Biochemist: A tryptophan on one strand of a cyanobacterial Cys-tRNA(Pro)/Cys-tRNA(Cys) deacylase marks our target site, and the binder is a nanobody.

The target sequence is MKTNAARLLDALDIDYGILTYPVDPNNLVAGATADKLGLPHDQVFKTLVIRGDRNGICLAVLAANAQLNLKALAKLTKDRKVLPVPLKEVQPLTGYIRGGVTALACKRHYPTYVDEWIEAHDHIAVSAGMRGAMLWLTPQDYIKATQATVGAIAM

The starting nanobody is QVQLVETGGGLVQAGGSLRLSCAASGRTISKYSIAWFRQAPGTEREFVALIHWLGFILYADSVKGRFVISRDNDKNMAYLQMNSLKSEDTAIYYCGATRGKEIPLGVSEDEFDYWGQGTQVTVSS

The two are predicted to dock like this:
């Protein structure tokens, strides 16, 4: 199987693995996915779609077991306030469905902000852009592929 | 074209340990995922452990906490350290290799392109 996120990594000549797992449509949270893969919850990263009041849509990437620090993110985006978008807006904005959101190869390019904890691991897991598949790669390659800004955005 | 040879099998008492080795030749295994499977008489070959070429590791539930898979790409070797052995671990152990990027949680022998001839492990009570 090849997703648009995987195609982007191939085009960038980035090494990655694909970890597949059974999907529970009643439990799509990243922590449950980490449990299925036998990974620590802070080695699986979730992607949130965020709207800022001045600069528009951005993506926030943080560990499955962390919460987004909205004030810290707003400082980095140079917005006064940022808020997660309603779930119904996620697919129109990114091209991805809930449980399969990734910062890689969204249908439009969005500024991406990743929590600094991502650098604590030699490899990390992020959604492949579909339910039931995670990409396994180095955080350095992930930051390169997303052109992400690294900051302290989790609490 | 990878050739795989398993060594390190033998007879061991329950509670004991063995270390299996999988020696590869023909190509370096640095871009190959390596798995161990085992087969007891009258059963199908079952998954034991996998190490992806990027370092991701999976174990079957029956061996978690007792077995440790590892690799040494410089020596073109993979290993299975088997601790706290039980009589139900008695089987022929096979190593397999694949270049595939996908790792399903239900690791199937069909995912692997190359196999060794196996090494016997016998656990006595």
């Amino acid at each position: 199987m090849k997703t648009n996120a995987a195609r982007l990594l191939d085009a960038l000549d980035i090494d990655y693995g694909i970890l597949t797992y059974p999907v529970d449509p009643n439990n799509l949270v990243a922590g449950a996915t980490a449990d299925k893969l036998g990974l620590p919850h802070d080695q699986v990263f979730k992607t949130l779609v965020i709207r800022g009041d001045r600069n528009g849509i951005c993506l926030a990437v943080l560990a499955a077991n962390a919460q987004l620090n909205l004030k810290a993110l707003a400082k980095l985006t140079k917005d006064r306030k940022v808020l997660p978008v309603p779930l119904k807006e996620v697919q129109p904005l990114t091209g991805y469905i809930r449980g399969g959101v990734t910062a890689l190869a969204c249908k439009r390019h969005y500024p991406t902000y990743v929590d600094e904890w991502i650098e604590a691991h030699d490899h990390i897991a992020v959604s492949a852009g579909m339910r039931g598949a995670m990409l396994w790669l180095t955080p350095q390659d992930y930051i390169k592929a997303t052109q992400a800004t690294v900051g302290a955005i989790a609490m | 074209q990878v050739q795989l040879v398993e060594t390190g099998g033998g007879l061991v008492q329950a509670g004991g340990s063995l270390r299996l080795s999988c020696a590869a030749s023909g190509r370096t295994i640095s871009k190959y995922s390596i798995a161990w499977f085992r087969q007891a008489p009258g059963t199908e070959r079952e998954f034991v452990a996998l190490i992806h070429w990027l370092g991701f590791i999976l174990y079957a539930d029956s061996v978690k906490g007792r077995f440790v898979i590892s690799r040494d790409n410089d020596k073109n070797m993979a290993y299975l350290q088997m601790n706290s052995l039980k009589s139900e671990d008695t089987a022929i152990y096979y190593c397999g290799a694949t270049r595939g990027k996908e790792i399903p949680l239900g690791v199937s022998e069909d995912e692997f392109d190359y196999w060794g001839q196996g090494t016997q492990v016998t656990v006595s009570s």

Numbering each chain sequentially, how do they meet?

Structural biologist: The structures and the changes in binding are all predictions, not measurements. The binder's CDR2 lies against that tryptophan, W136, while CDR3 pairs backbone to backbone with target I18 and T20. In CDR1, K31 forms a salt bridge with target D15.

Biochemist: Each design builds on the best so far, the template. What does W53F+P104N do to the starting nanobody?

Structural biologist: Binder W53 rests on target D15, and P104 grazes target T20. The predicted effect is strongly positive, and this becomes the template. F53 keeps the D15 contact, while N104 hydrogen-bonds to T20. Replacing proline may suit a segment that pairs with a strand, but either mutation could supply the gain.

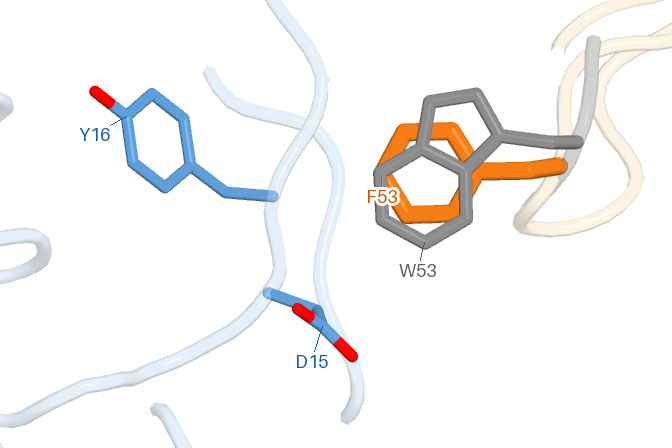
W53F beside target D15 and Y16, with the old side chain gray, the new one orange and target residues blue. In every panel, a dashed line is a polar contact in that particular model; the text goes by what most predictions agree on, which may be fewer bonds.

Biochemist: What about F56M+L105F?

Structural biologist: Binder F56 sits against target L19, L39 and W136, and L105 against target Y21. This design ranks far worse. It has no reliable placement on the target, so contacts cannot tell us why.

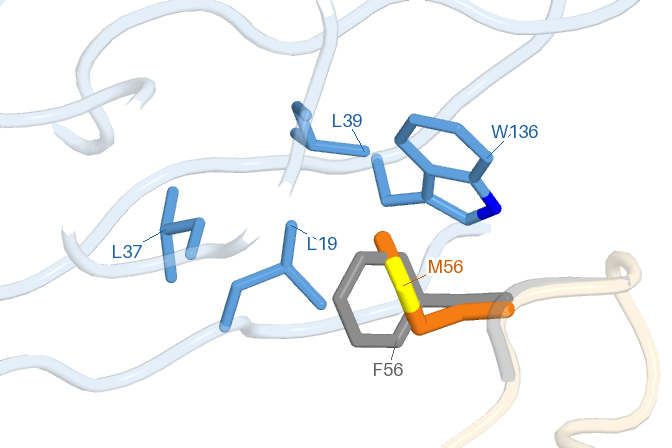
F56M among target L19, L37, L39 and W136.

Biochemist: And F56M alone?

Structural biologist: This removes only the ring lying on target L19, L39 and W136. The result is a much poorer predicted binder. Methionine reaches the same residues, but binder I103 loses its hydrogen bonds to target T20 as CDR3 gains packing on target G17 and I18. A rigid aromatic ring may seat the nanobody in a way that a flexible chain cannot.

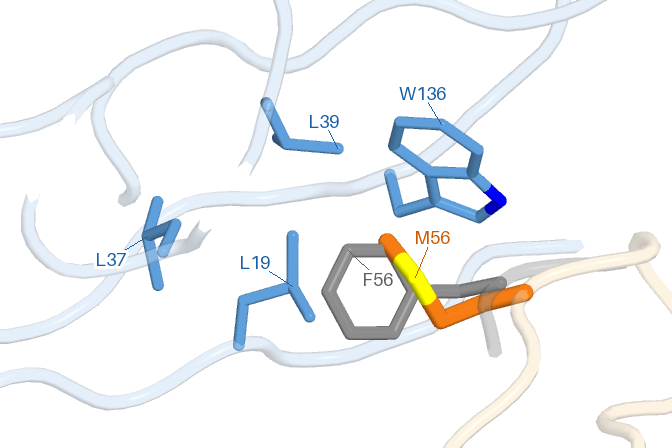
The single mutation F56M with target L19, L37, L39 and W136.

Biochemist: How does H52Y+L54N fare?

Structural biologist: Binder H52 only brushes target Y16, G17 and W136. L54 nestles against target D15, Y16 and W136, with backbone hydrogen bonds to H123 and W136. The pair is predicted to be strongly deleterious, and no dependable complex emerges. Tyrosine could crowd the site, or asparagine could be too polar for it.

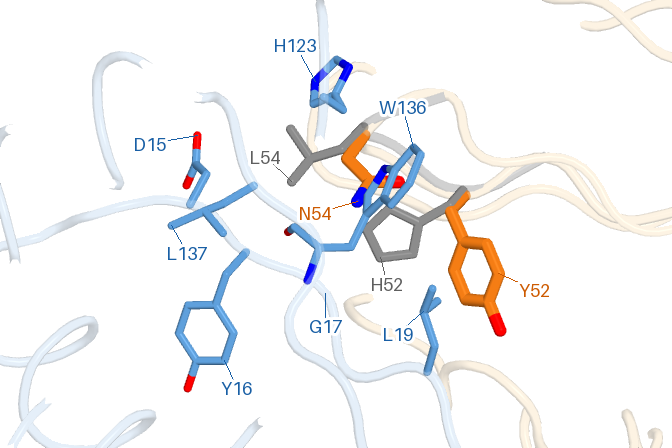
H52Y+L54N laid onto the template's pose, near target D15, Y16, G17, L19, H123 and W136.

Biochemist: What happens with the charge reversal K101E?

Structural biologist: Binder K101 lies along target Y16, and its backbone pairs with target I18. The predicted effect is strongly negative, leaving the binding geometry uncertain. Target D10 is nearby, so repulsion between the two acids is a plausible cause.

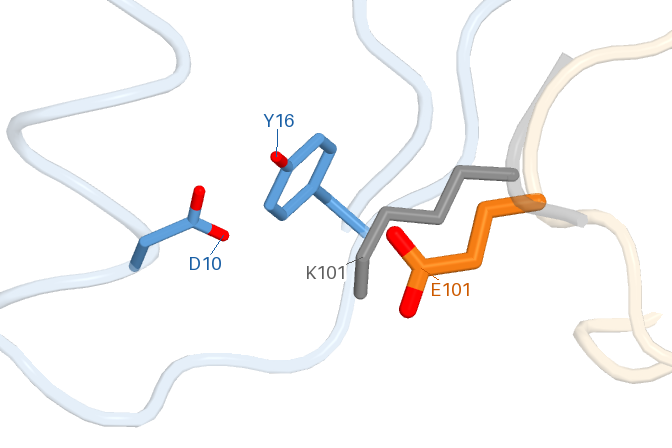
K101E near target D10 and Y16.

Biochemist: And F53N+F56M?

Structural biologist: Binder F53 touches target D15, while F56 covers the target's L19, L39 and W136 patch. The design ranks worse. N53 hardly reaches D15, M56 loses L39, and binder I103 again gives up its bonds to target T20. That fits a need for a ring at 56, though it is unclear why the penalty is smaller than for F56M alone.

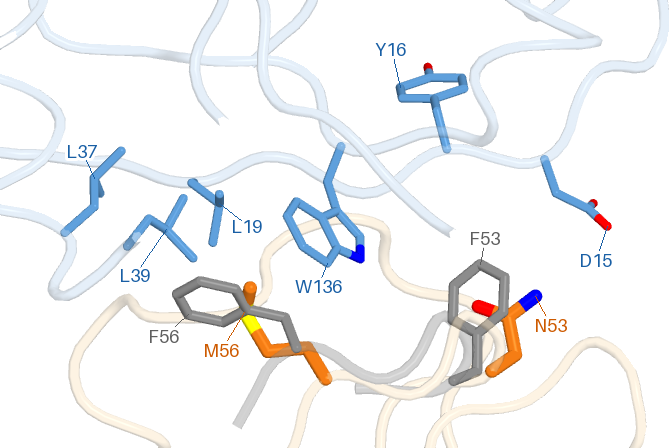
F53N+F56M with target D15, Y16, L19, L37, L39 and W136.

Biochemist: What comes of K31R+I103Y?

Structural biologist: Binder K31 makes the salt bridge to target D15. I103 touches target L19 and pairs with the backbone of I18 and T20. This is a poorer predicted binder, and it docks differently: Y103 meets target L48, L68 and P84, while R31 skims target Q67. Tyrosine may fit badly in the paired strand, although this design doesn't separate the mutations.

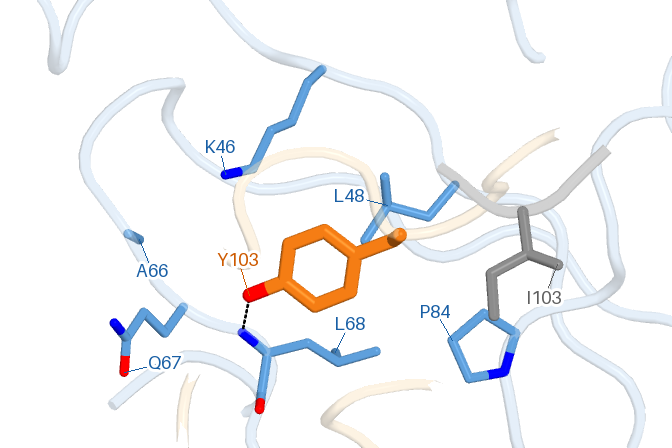
I103Y, with the old binder laid onto the new pose, near target L48, Q67, L68 and P84.

Biochemist: What does L105V do?

Structural biologist: In the template, still W53F+P104N, L105 leans on target Y21. The mutation is predicted to be beneficial and is carried forward. V105 keeps Y21, reaches target L37 and adds a backbone hydrogen bond with target T20. Binder F56 also gains L37, though I103 loses some contact. Valine's short, beta-branched side chain favors an extended backbone, which probably helps lengthen the strand pairing.

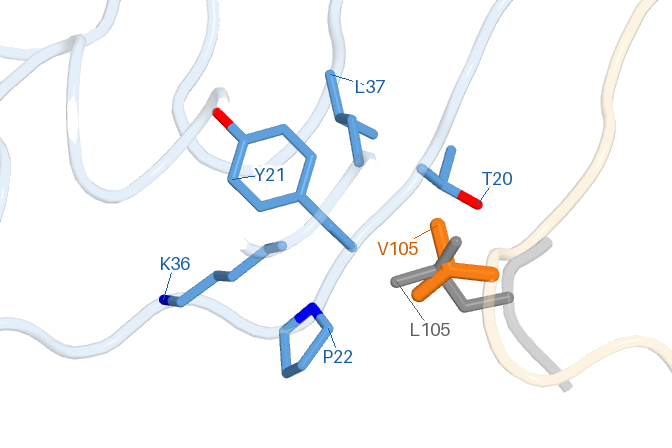
L105V beside target T20, Y21, P22, K36 and L37.

Biochemist: How about L54A+L58F?

Structural biologist: Binder L54 fills the space by target D15, Y16, H123 and W136, whereas L58 has only a glancing contact with target L37. The design ranks far worse and finds no convincing position. Alanine may leave a hollow beside W136, but the added bulk at 58 could also matter.

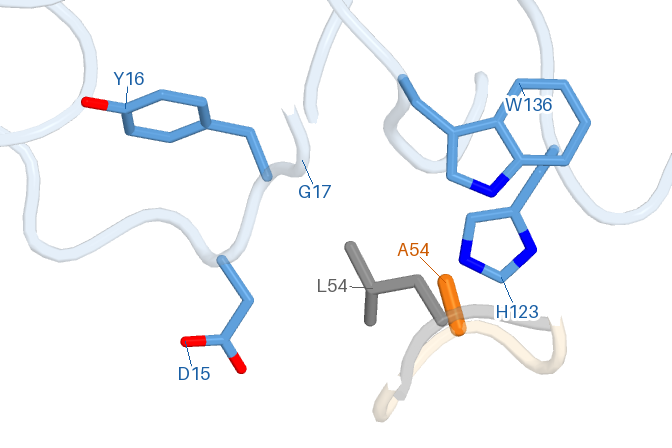
L54A among target D15, Y16, G17, H123 and W136.

Biochemist: And F56W?

Structural biologist: Binder F56 now contacts target L19, L37, L39 and W136. The predicted effect is positive, so W56 joins the template. It stays against L19, L39 and W136 and hydrogen-bonds to the backbone of L37. Tryptophan seems to supply the flat surface that methionine lacks, plus an NH donor that phenylalanine lacks.

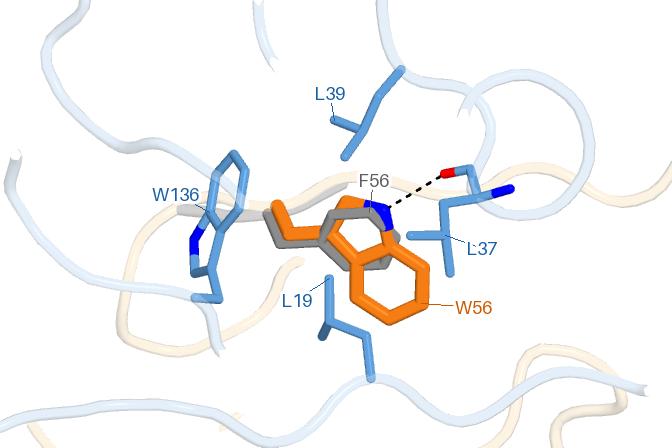
F56W with target L19, L37, L39 and W136.

Biochemist: What follows from V105T?

Structural biologist: Binder V105 touches target Y21 and L37 and pairs with T20. The mutation is predicted to be strongly deleterious. Threonine retains the backbone bond and Y21 but loses L37. Its shape is close to valine's, with a hydroxyl replacing a methyl, so this spot apparently needs nonpolar character as well as branching.

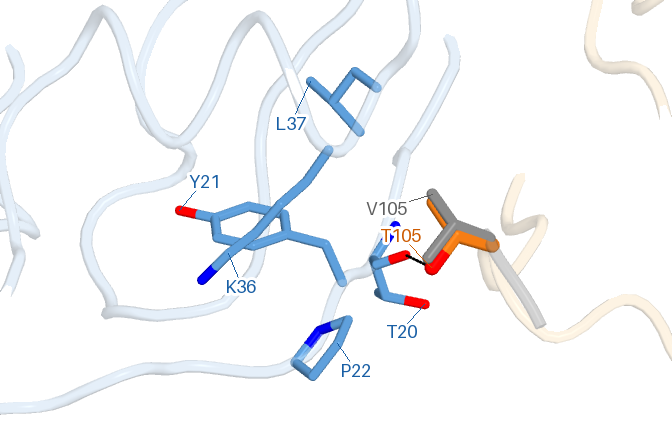
V105T beside target T20, Y21, P22, K36 and L37.

Biochemist: Where does H52M+E111Q land?

Structural biologist: Binder H52 sits loosely by target G17, L19 and W136, and E111 has no consistent partner on the target. This is a better predicted binder, and both mutations enter the template. M52 settles onto G17 and L19, while Q111 still makes no lasting contact. Closer hydrophobic packing is a plausible reason, but removing a negative charge may also contribute.

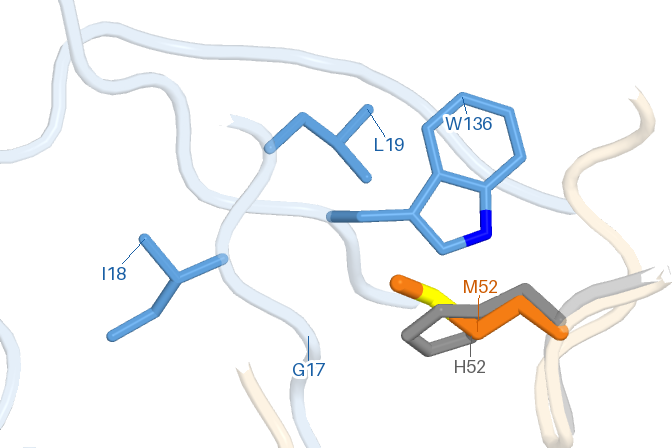
H52M near target G17, I18, L19 and W136.

Biochemist: What about K31R by itself?

Structural biologist: Binder K31 still pairs with target D15. The mutation is predicted to be neutral, and the template keeps lysine. Arginine makes the same salt bridge, so either positive residue seems to serve. That points to I103Y as the likelier problem in K31R+I103Y, although the template has since changed.

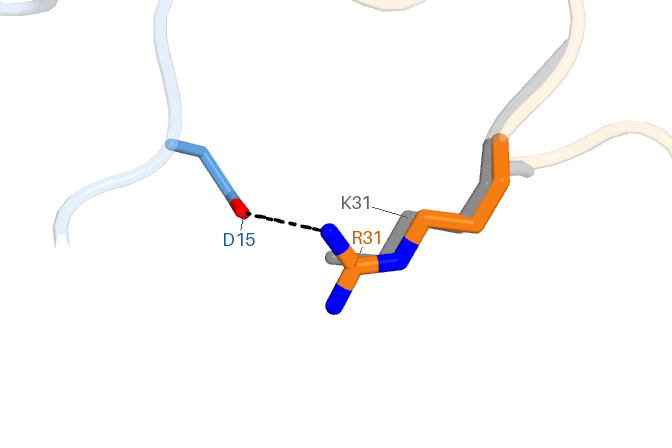
K31R next to target D15.

Biochemist: And L54E?

Structural biologist: Binder L54 lies against target D15, Y16 and W136. The predicted effect is negative. Glutamate preserves the backbone bonds to target H123 and W136 and adds a hydrogen bond to H123, but it loses leucine's packing and brings a like charge close to D15. Those costs probably outweigh the extra bond.

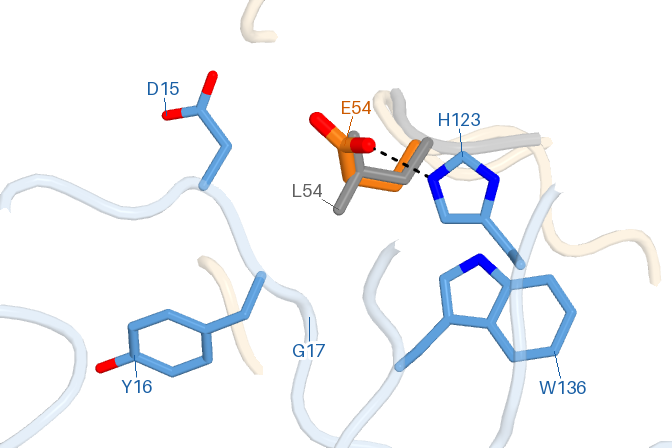
L54E among target D15, Y16, G17, H123 and W136.

Biochemist: How does E102Q compare?

Structural biologist: Binder E102 hydrogen-bonds to the backbone of target M1 and rests on M1, I18 and T20. The design ranks about the same, so E102 stays. Glutamine keeps that bond and the packing on I18 and T20, suggesting that the charge matters little here.

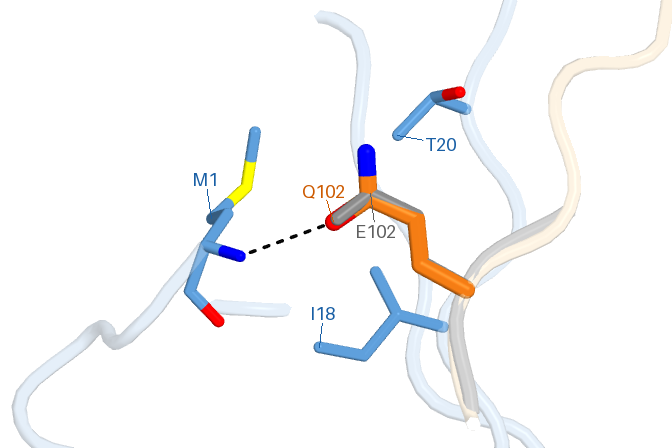
E102Q with target M1, I18 and T20.

Biochemist: Which design is best overall?

Structural biologist: The one carrying H52M+W53F+F56W+P104N+L105V+E111Q. It is a far better predicted binder than the start, with a confidently modelled interface.

Its sequence is QVQLVETGGGLVQAGGSLRLSCAASGRTISKYSIAWFRQAPGTEREFVALIMFLGWILYADSVKGRFVISRDNDKNMAYLQMNSLKSEDTAIYYCGATRGKEINVGVSEDQFDYWGQGTQVTVSS

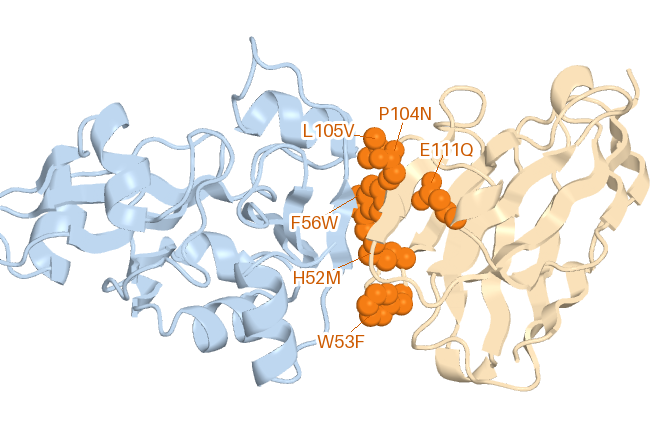
The whole final complex, with the target pale blue, the binder pale orange and side chains that differ from the start as orange spheres.

Biochemist: So what does this target want from a binder?

Structural biologist: The predictions favor a CDR3 that pairs with target I18 and T20 through the backbone of binder positions 101, 103 and 105. They prefer compact, nonpolar valine at 105, with isoleucine kept at 103 and lysine at 101, where it forms a salt bridge with target D10 in the final design. Binder N104 offers a further hydrogen bond, though its separate value is unknown.

In CDR2 they favor hydrophobic cover around target W136: leucine at 54, an aromatic ring at 56, preferably tryptophan, and possibly methionine at 52. Elsewhere on the binder, 31 accepts lysine or arginine, and 102 glutamate or glutamine. The things to avoid are acids facing target D10 or D15, a flexible chain in place of the ring at 56, a polar group at 105 and, less certainly, a bulky ring at 103.